Design review of a minibinder against an alphaproteobacterial DNA transformation protein

A phenylalanine on a short loop between two strands is the most distinctive residue of this site on the target, a DNA transformation protein from Alphaproteobacteria. All structures and binding outcomes described here were computed, and none was measured.

Target sequence: MSISDADIAFAKELFAPLGGVTHRKMFGGICLYRDGDIFALVSSEGQIYLKALGNVASTMADDGSSQFHNMPYWSLPDSALDDPEAACDLARISMASLS

Starting binder, 94 residues: SLHERIAEEAERQLEEYNRRFNRLVREGVKREDYEKLAEYGWKFLHYLHEFRKAGPGSEEAEYWLRLVEDVPEKGFRFLREVEREVERRRRRQQ

Modelled complex:
């Protein structure tokens, strides 16, 4: 029960256009940082979640995203998994909701 | 500062929790134990991050401090229970 190297590489590549992305391996998955702030996590099974609050979180929930352990992390839509521009746009929106 | 010292100690605890978590996973644990251990770990990380972001002495920092003190205690208590179960299993196999 641990994230594969392929899943780590996939997530890092998906969000690479954001710039400044680093990761830390934790609890069988990874957390993703941008400029020192956590913006996402990837579970041990490879599911990507974005940190989001307020209306962004509500919109993601309404669109079918799952919440990670009652924490403010919402699953990335499958439609974004092969579309780095869409994934990064949503990541920027979700990061903005944290301010 | 006291805020920074608390954050640094909590960070050391988080790293210790993660190391012992990884050891247990390598030794094999039930899926339900894995999920509960991971949930404690992710909550610990989240609360610590929020505590660090909150300014020293702020009401937000006091709020998150309670969680940063409480959740690691519960997490480590469960971790120790799982470690004892794994050790008992290993001894029966010897």
């Amino acid at each position: 029960m641990s994230i594969s190297d392929a899943d780590i590489a996939f997530a890092k590549e998906l969000f690479a256009p954001l710039g400044g992305v680093t990761h830390r391996k934790m609890f069988g998955g990874i957390c993703l940082y941008r400029d020192g702030d956590i913006f996402a996590l990837v579970s041990s099974e490879g599911q990507i979640y974005l940190k989001a609050l307020g209306n962004v979180a509500s919109t993601m929930a309404d669109d079918g995203s799952s919440q990670f352990h009652n924490m403010p992390y919402w699953s990335l839509p499958d439609s974004a998994l092969d579309d780095p521009e869409a994934a990064c746009d949503l990541a920027r929106i979700s990061m903005a909701s944290l301010s | 500062s006291l805020h920074e010292r608390i954050a640094e100690e909590a960070e050391r605890q988080l790293e210790e929790y993660n190391r012992r978590f990884n050891r247990l996973v390598r030794e094999g644990v039930k899926r339900e134990d894995y999920e509960k251990l991971a949930e404690y770990g992710w909550k610990f990380l989240h609360y610590l991050h929020e505590f660090r972001k909150a300014g020293p002495g702020s009401e937000e920092a006091e709020y998150w401090l309670r969680l940063v003190e409480d959740v690691p205690e519960k997490g480590f208590r469960f971790l120790r229970e799982v470690e004892r179960e794994v050790e008992r299993r290993r001894r029966r196999q010897q």

Binder helix 1 lay along target R24 through F27, that phenylalanine, while helix 2 crossed the neighboring strands and the target's F68–P72 loop. Each variant was made from and compared with the template, the best design so far, which was initially the starting binder. All substitutions were in the binder.

1. N22T was predicted to be about neutral for binding. Neither asparagine nor threonine at this helix 1 position made steady contact with the target, which probably explains the indifference. The template stayed as it was.

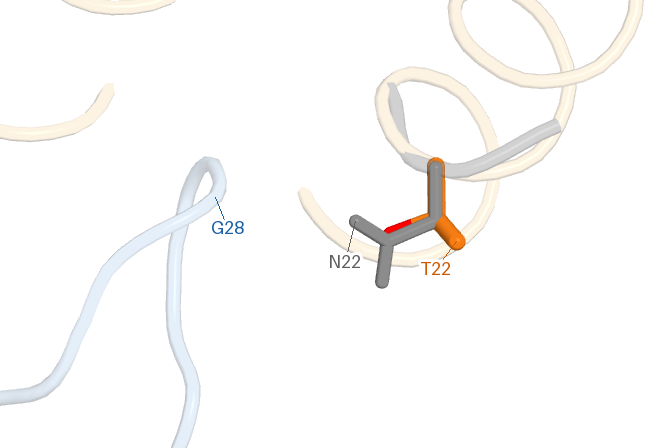
Binder N22T near target G28, with the old side chain in gray, the new one in orange and the target in blue. Here and below, any dashes link polar atoms that lie close in one sampled model; a bond that most other predictions lack is treated as absent in the text.

2. Weaker binding was computed for N18W. On helix 1, the asparagine had hydrogen-bonded to the backbone of target K25 and F27. Tryptophan lay against the same stretch but made neither bond, suggesting that bulk could not replace those polar contacts. It was not kept.

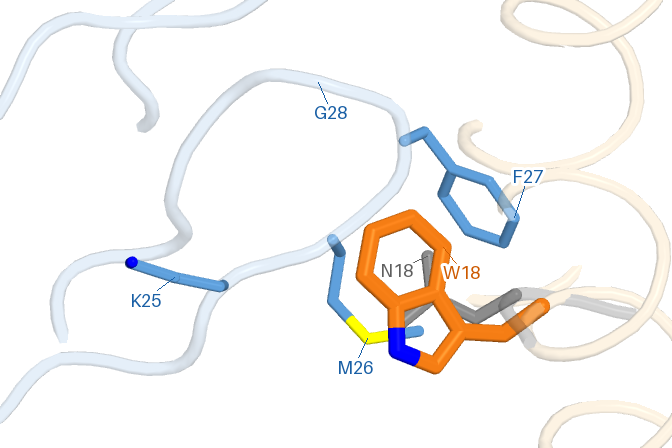
Binder N18W with target K25, M26, F27 and G28.

3. For predicted binding, F21H/Y34T/W42L was severely detrimental. Histidine still met target F27, but on helix 2 threonine lost the tyrosine's hydrogen bonds to target M1 and S44, and leucine gave up the tryptophan's contacts with target M26, G29, I30 and C31. The smaller helix 2 side chains were the likely cause, though their shares could not be separated. All three were discarded.

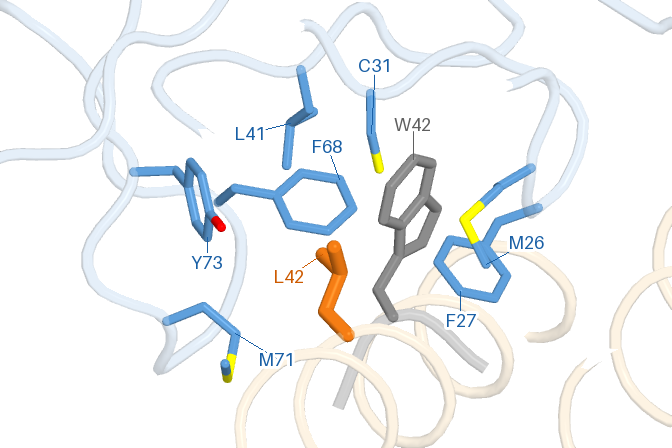
Binder W42L with target M26, F27, C31, L41, F68, M71 and Y73.

4. The W42S change hurt modelled binding badly and was dropped. Tryptophan had spanned a largely nonpolar patch including target M26, F27, C31, L41, F68 and M71, whereas serine only grazed F27, F68 and M71. This single substitution implied that the interface depended on filling that patch.

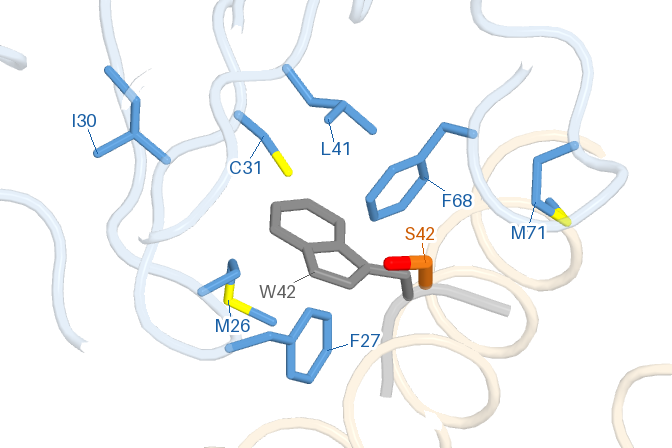
Binder W42S with target M26, F27, I30, C31, L41, F68 and M71.

5. The outcome of N18I/E39D/E50R was a large predicted loss of binding, and the template stood. The variant could not be placed reliably on the target, so its contacts were unknown. Isoleucine cannot make the side-chain hydrogen bonds of binder N18, and arginine reversed the charge that had paired binder E50, on helix 2, with target K51. Either could have contributed.

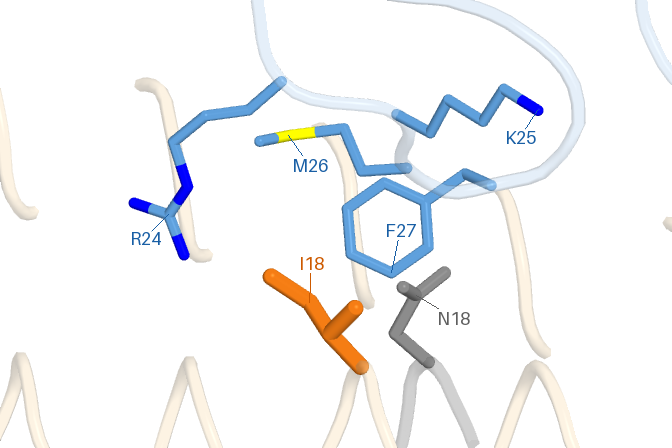
Binder N18I with target R24, K25, M26 and F27.

6. E11Y/E35Q/H46W had a roughly neutral predicted effect and was not adopted. Tyrosine gave up a helix 1 salt bridge to target R24, while glutamine removed a helix 2 negative charge near target E45. Tryptophan rested on target M71 and P72, as histidine had. These effects may have been small or may have cancelled.

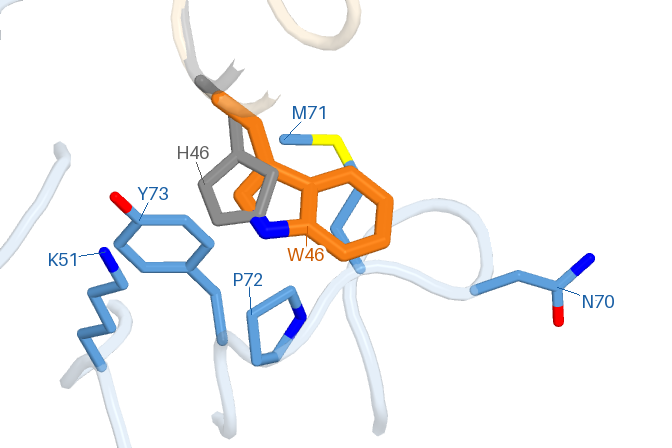
Binder H46W with target K51, N70, M71, P72 and Y73.

7. Computed binding was weaker for L14F. Both side chains reached target M26 and F27 from helix 1, but in the variant binder W42 lost contact with target G29 and I30. The larger ring may have disturbed the seating of that tryptophan. Leucine was retained.

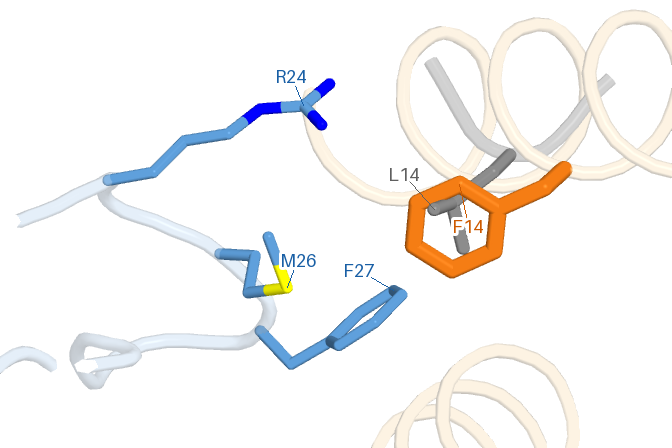
Binder L14F with target R24, M26 and F27.

8. For binding to the target, N22S/R31Y/E39L was modelled as about neutral. On helix 2, tyrosine replaced a salt bridge to target E45 with a hydrogen bond, and leucine leaned on target H69 as glutamate had. Serine made no steady contact. These positions appeared tolerant, and the template was unchanged.

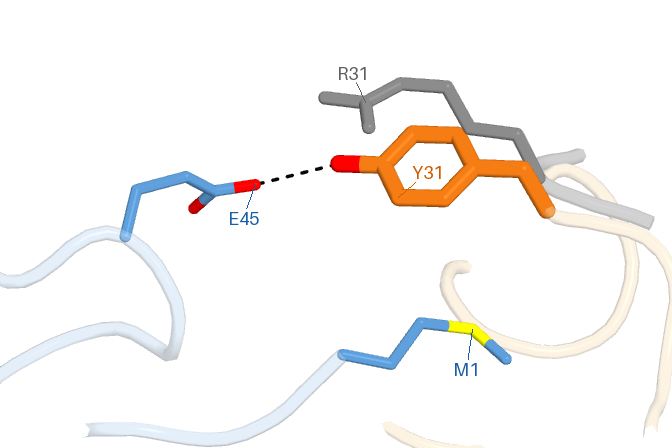
Binder R31Y with target M1 and E45.

9. The E11Q/E15R/E35D change hurt predicted binding and was set aside. Both helix 1 salt bridges to target R24 disappeared, and none of the new side chains held a steady contact. Since variant 6 had tolerated losing binder E11, removing the second bridge or placing a positive charge near target R24 was the likelier cause.

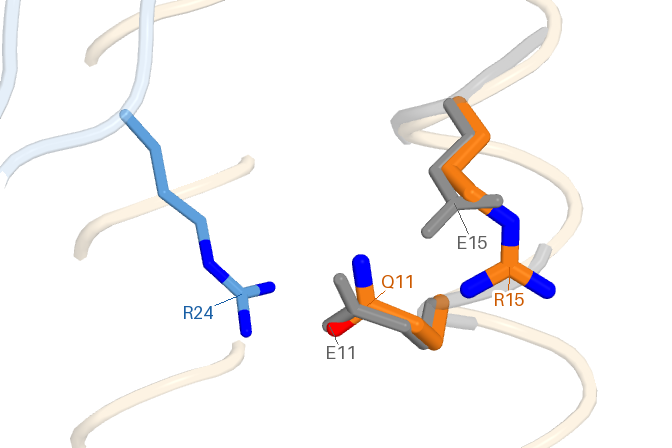
Binder E11Q/E15R with target R24.

10. E15Y/F21G/Y34N resulted in a large loss of computed binding and was rejected. Tyrosine broke a salt bridge to target R24, glycine removed a ring that had rested on target F27, and asparagine only brushed target M1 and S44. With three parts of the interface thinned together, no one substitution could be blamed.

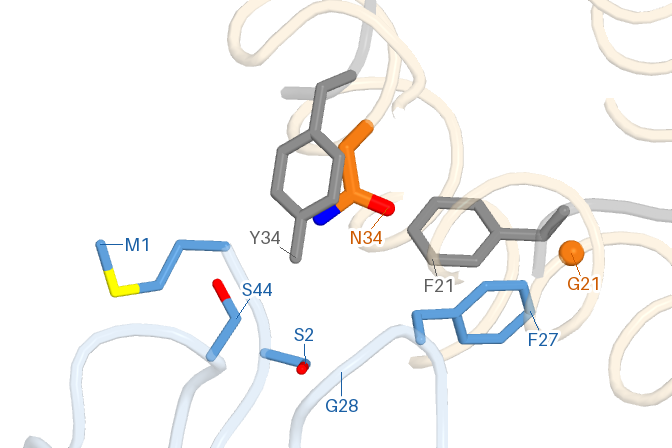
Binder F21G/Y34N with target M1, S2, F27, G28 and S44.

11. The predicted effect of E11L/N18V/F21L was strongly unfavorable. Valine lacked the asparagine's hydrogen bonds to the target backbone, binder L21 scarcely reached target F27, and both salt bridges to target R24 were lost, even that of the unchanged binder E15. Helix 1 seemed to have loosened its hold, and nothing was carried forward.

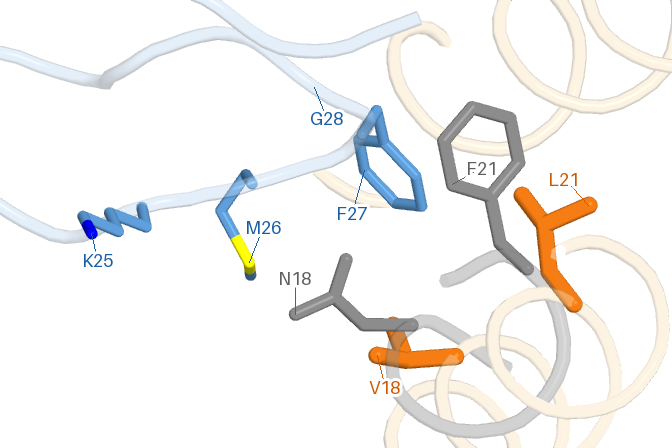
Binder N18V/F21L with target K25, M26, F27 and G28.

12. Essentially unaltered binding was computed for E35R, which was not kept. It removed the like-charge pairing with target E45, but the arginine formed no salt bridge and only skimmed target H69. The original repulsion had probably cost little.

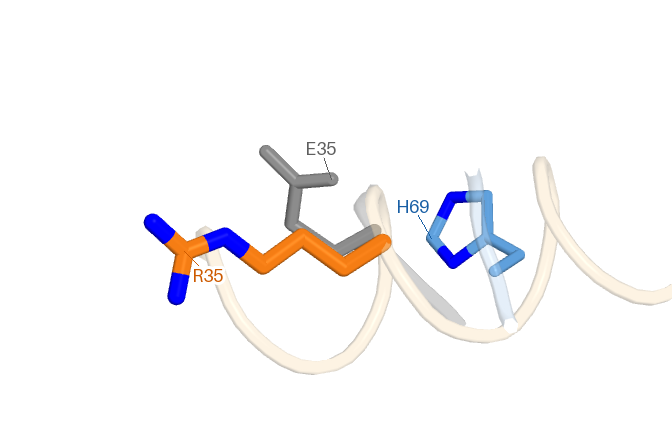
Binder E35R with target H69.

13. For modelled binding, F21G/E35I/E39R was highly detrimental and was discarded. Glycine left almost no contact with target F27, and binder L14 and N18 also stopped packing against that ring. Arginine still met target H69, which isoleucine grazed. Binder positions 35 and 39 had tolerated other substitutions, making F21G the leading suspect, though it was never tested alone.

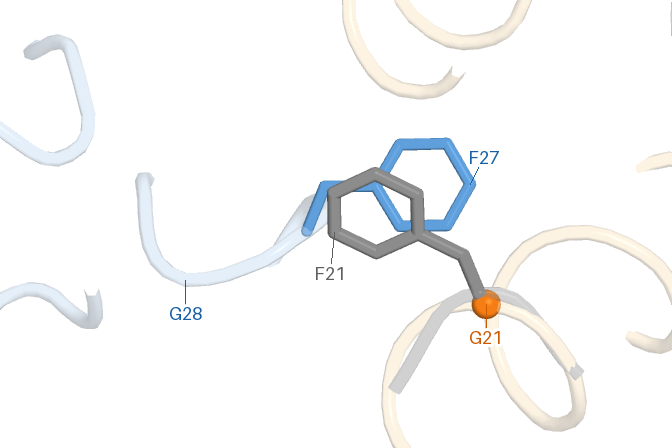
Binder F21G with target F27 and G28.

14. The H46F change was predicted to hurt binding, so histidine stayed. Phenylalanine kept the contacts with target M71 and P72 and added target K51 and Y73, while binder W42 lost target I30. The contacts did not explain the result, particularly as the larger tryptophan had been tolerated in variant 6.

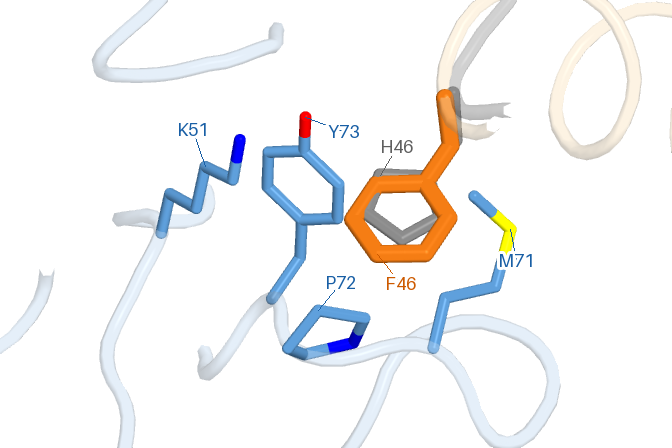
Binder H46F with target K51, M71, P72 and Y73.

15. The outcome of K30M/A38V/L45I was no real change in predicted binding, and the template remained. Binder position 30, in a loop, made no steady contact either way. On helix 2, valine lightly touched target F27, F68 and H69, and isoleucine kept target C31 but lost I38. Modest nonpolar exchanges seemed acceptable here.

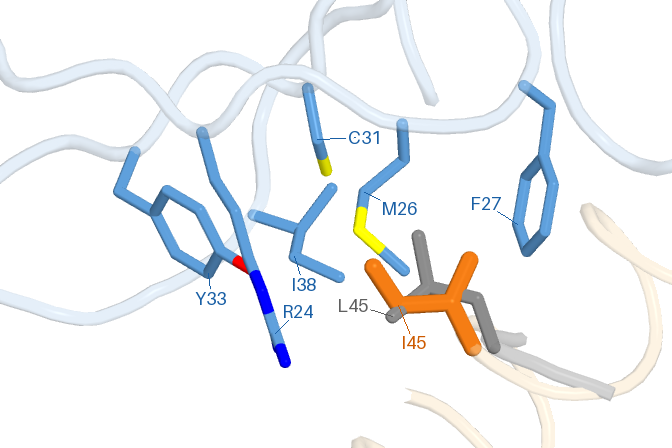
Binder L45I with target M26, F27, C31, Y33 and I38.

16. K43Y had a favorable predicted effect on binding. From helix 2, lysine had contacted only target M71. Tyrosine kept that contact, lay against target H69 and hydrogen-bonded to the backbone of target N70. Fuller engagement of this loop apparently outweighed contacts lost elsewhere with target I30, D37 and I38. This variant became the template.

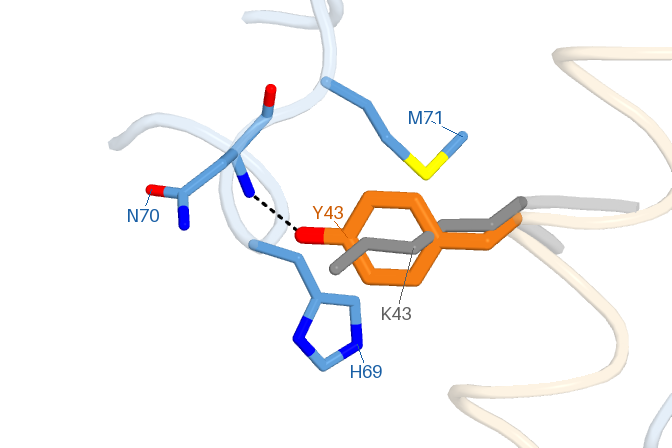
Binder K43Y with target H69, N70 and M71.

17. Tighter binding was computed for N18D/Y34F/G75L, and all three were carried forward. Aspartate kept the hydrogen bond to the backbone of target F27 but not that to K25. Phenylalanine still lay against target M1 and S44, without the tyrosine's hydrogen bonds. Leucine, on helix 3, made no steady target contact, although replacing glycine can stabilize a helix. The contacts did not account for the gain, and no single substitution could be credited.

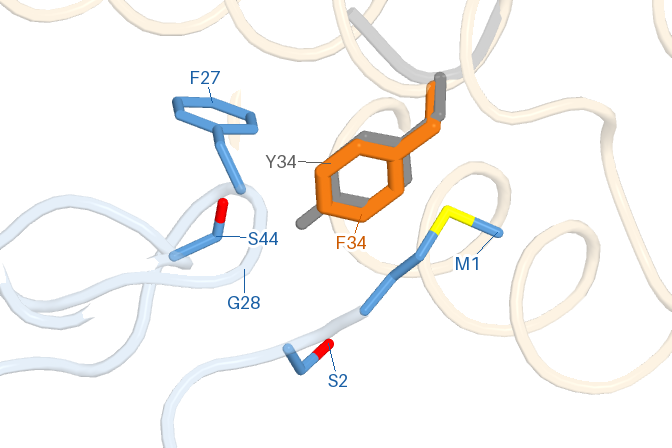
Binder Y34F with target M1, S2, F27, G28 and S44.

The best design overall was variant 17, carrying N18D/Y34F/K43Y/G75L. It was predicted to bind better than the start, with a confidently modelled interface.

Final sequence: SLHERIAEEAERQLEEYDRRFNRLVREGVKREDFEKLAEYGWYFLHYLHEFRKAGPGSEEAEYWLRLVEDVPEKLFRFLREVEREVERRRRRQQ

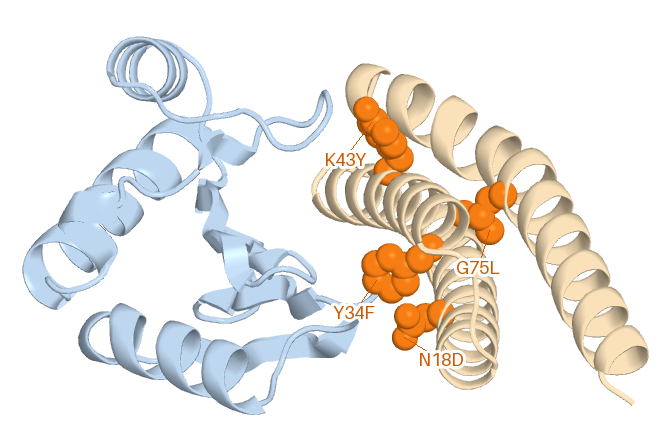
The final complex, with the target in pale blue, the binder in pale orange and the side chains that differ from the start as orange spheres.

The predictions favored a binder with tryptophan at position 42, covering the target's nonpolar patch around C31, L41, F68 and M71, and tyrosine at 43, engaging target H69 through M71. They also favored surrounding target F27 with binder L14, Y17 and F21, plus a small polar side chain at 18 that could bond to the target backbone. Evidence from combined substitutions pointed to an aromatic ring at binder position 34, with the hydroxyl dispensable, and to acidic residues facing target R24 and, less certainly, K51.

Binder positions 22, 31, 35 and 39 appeared more forgiving. The predictions disfavored shrinking binder W42, placing phenylalanine at 14 or 46, and making 18 hydrophobic. Combinations that put small side chains at binder position 21 or 34, or left target R24 without an acidic partner, were consistently predicted to bind more weakly.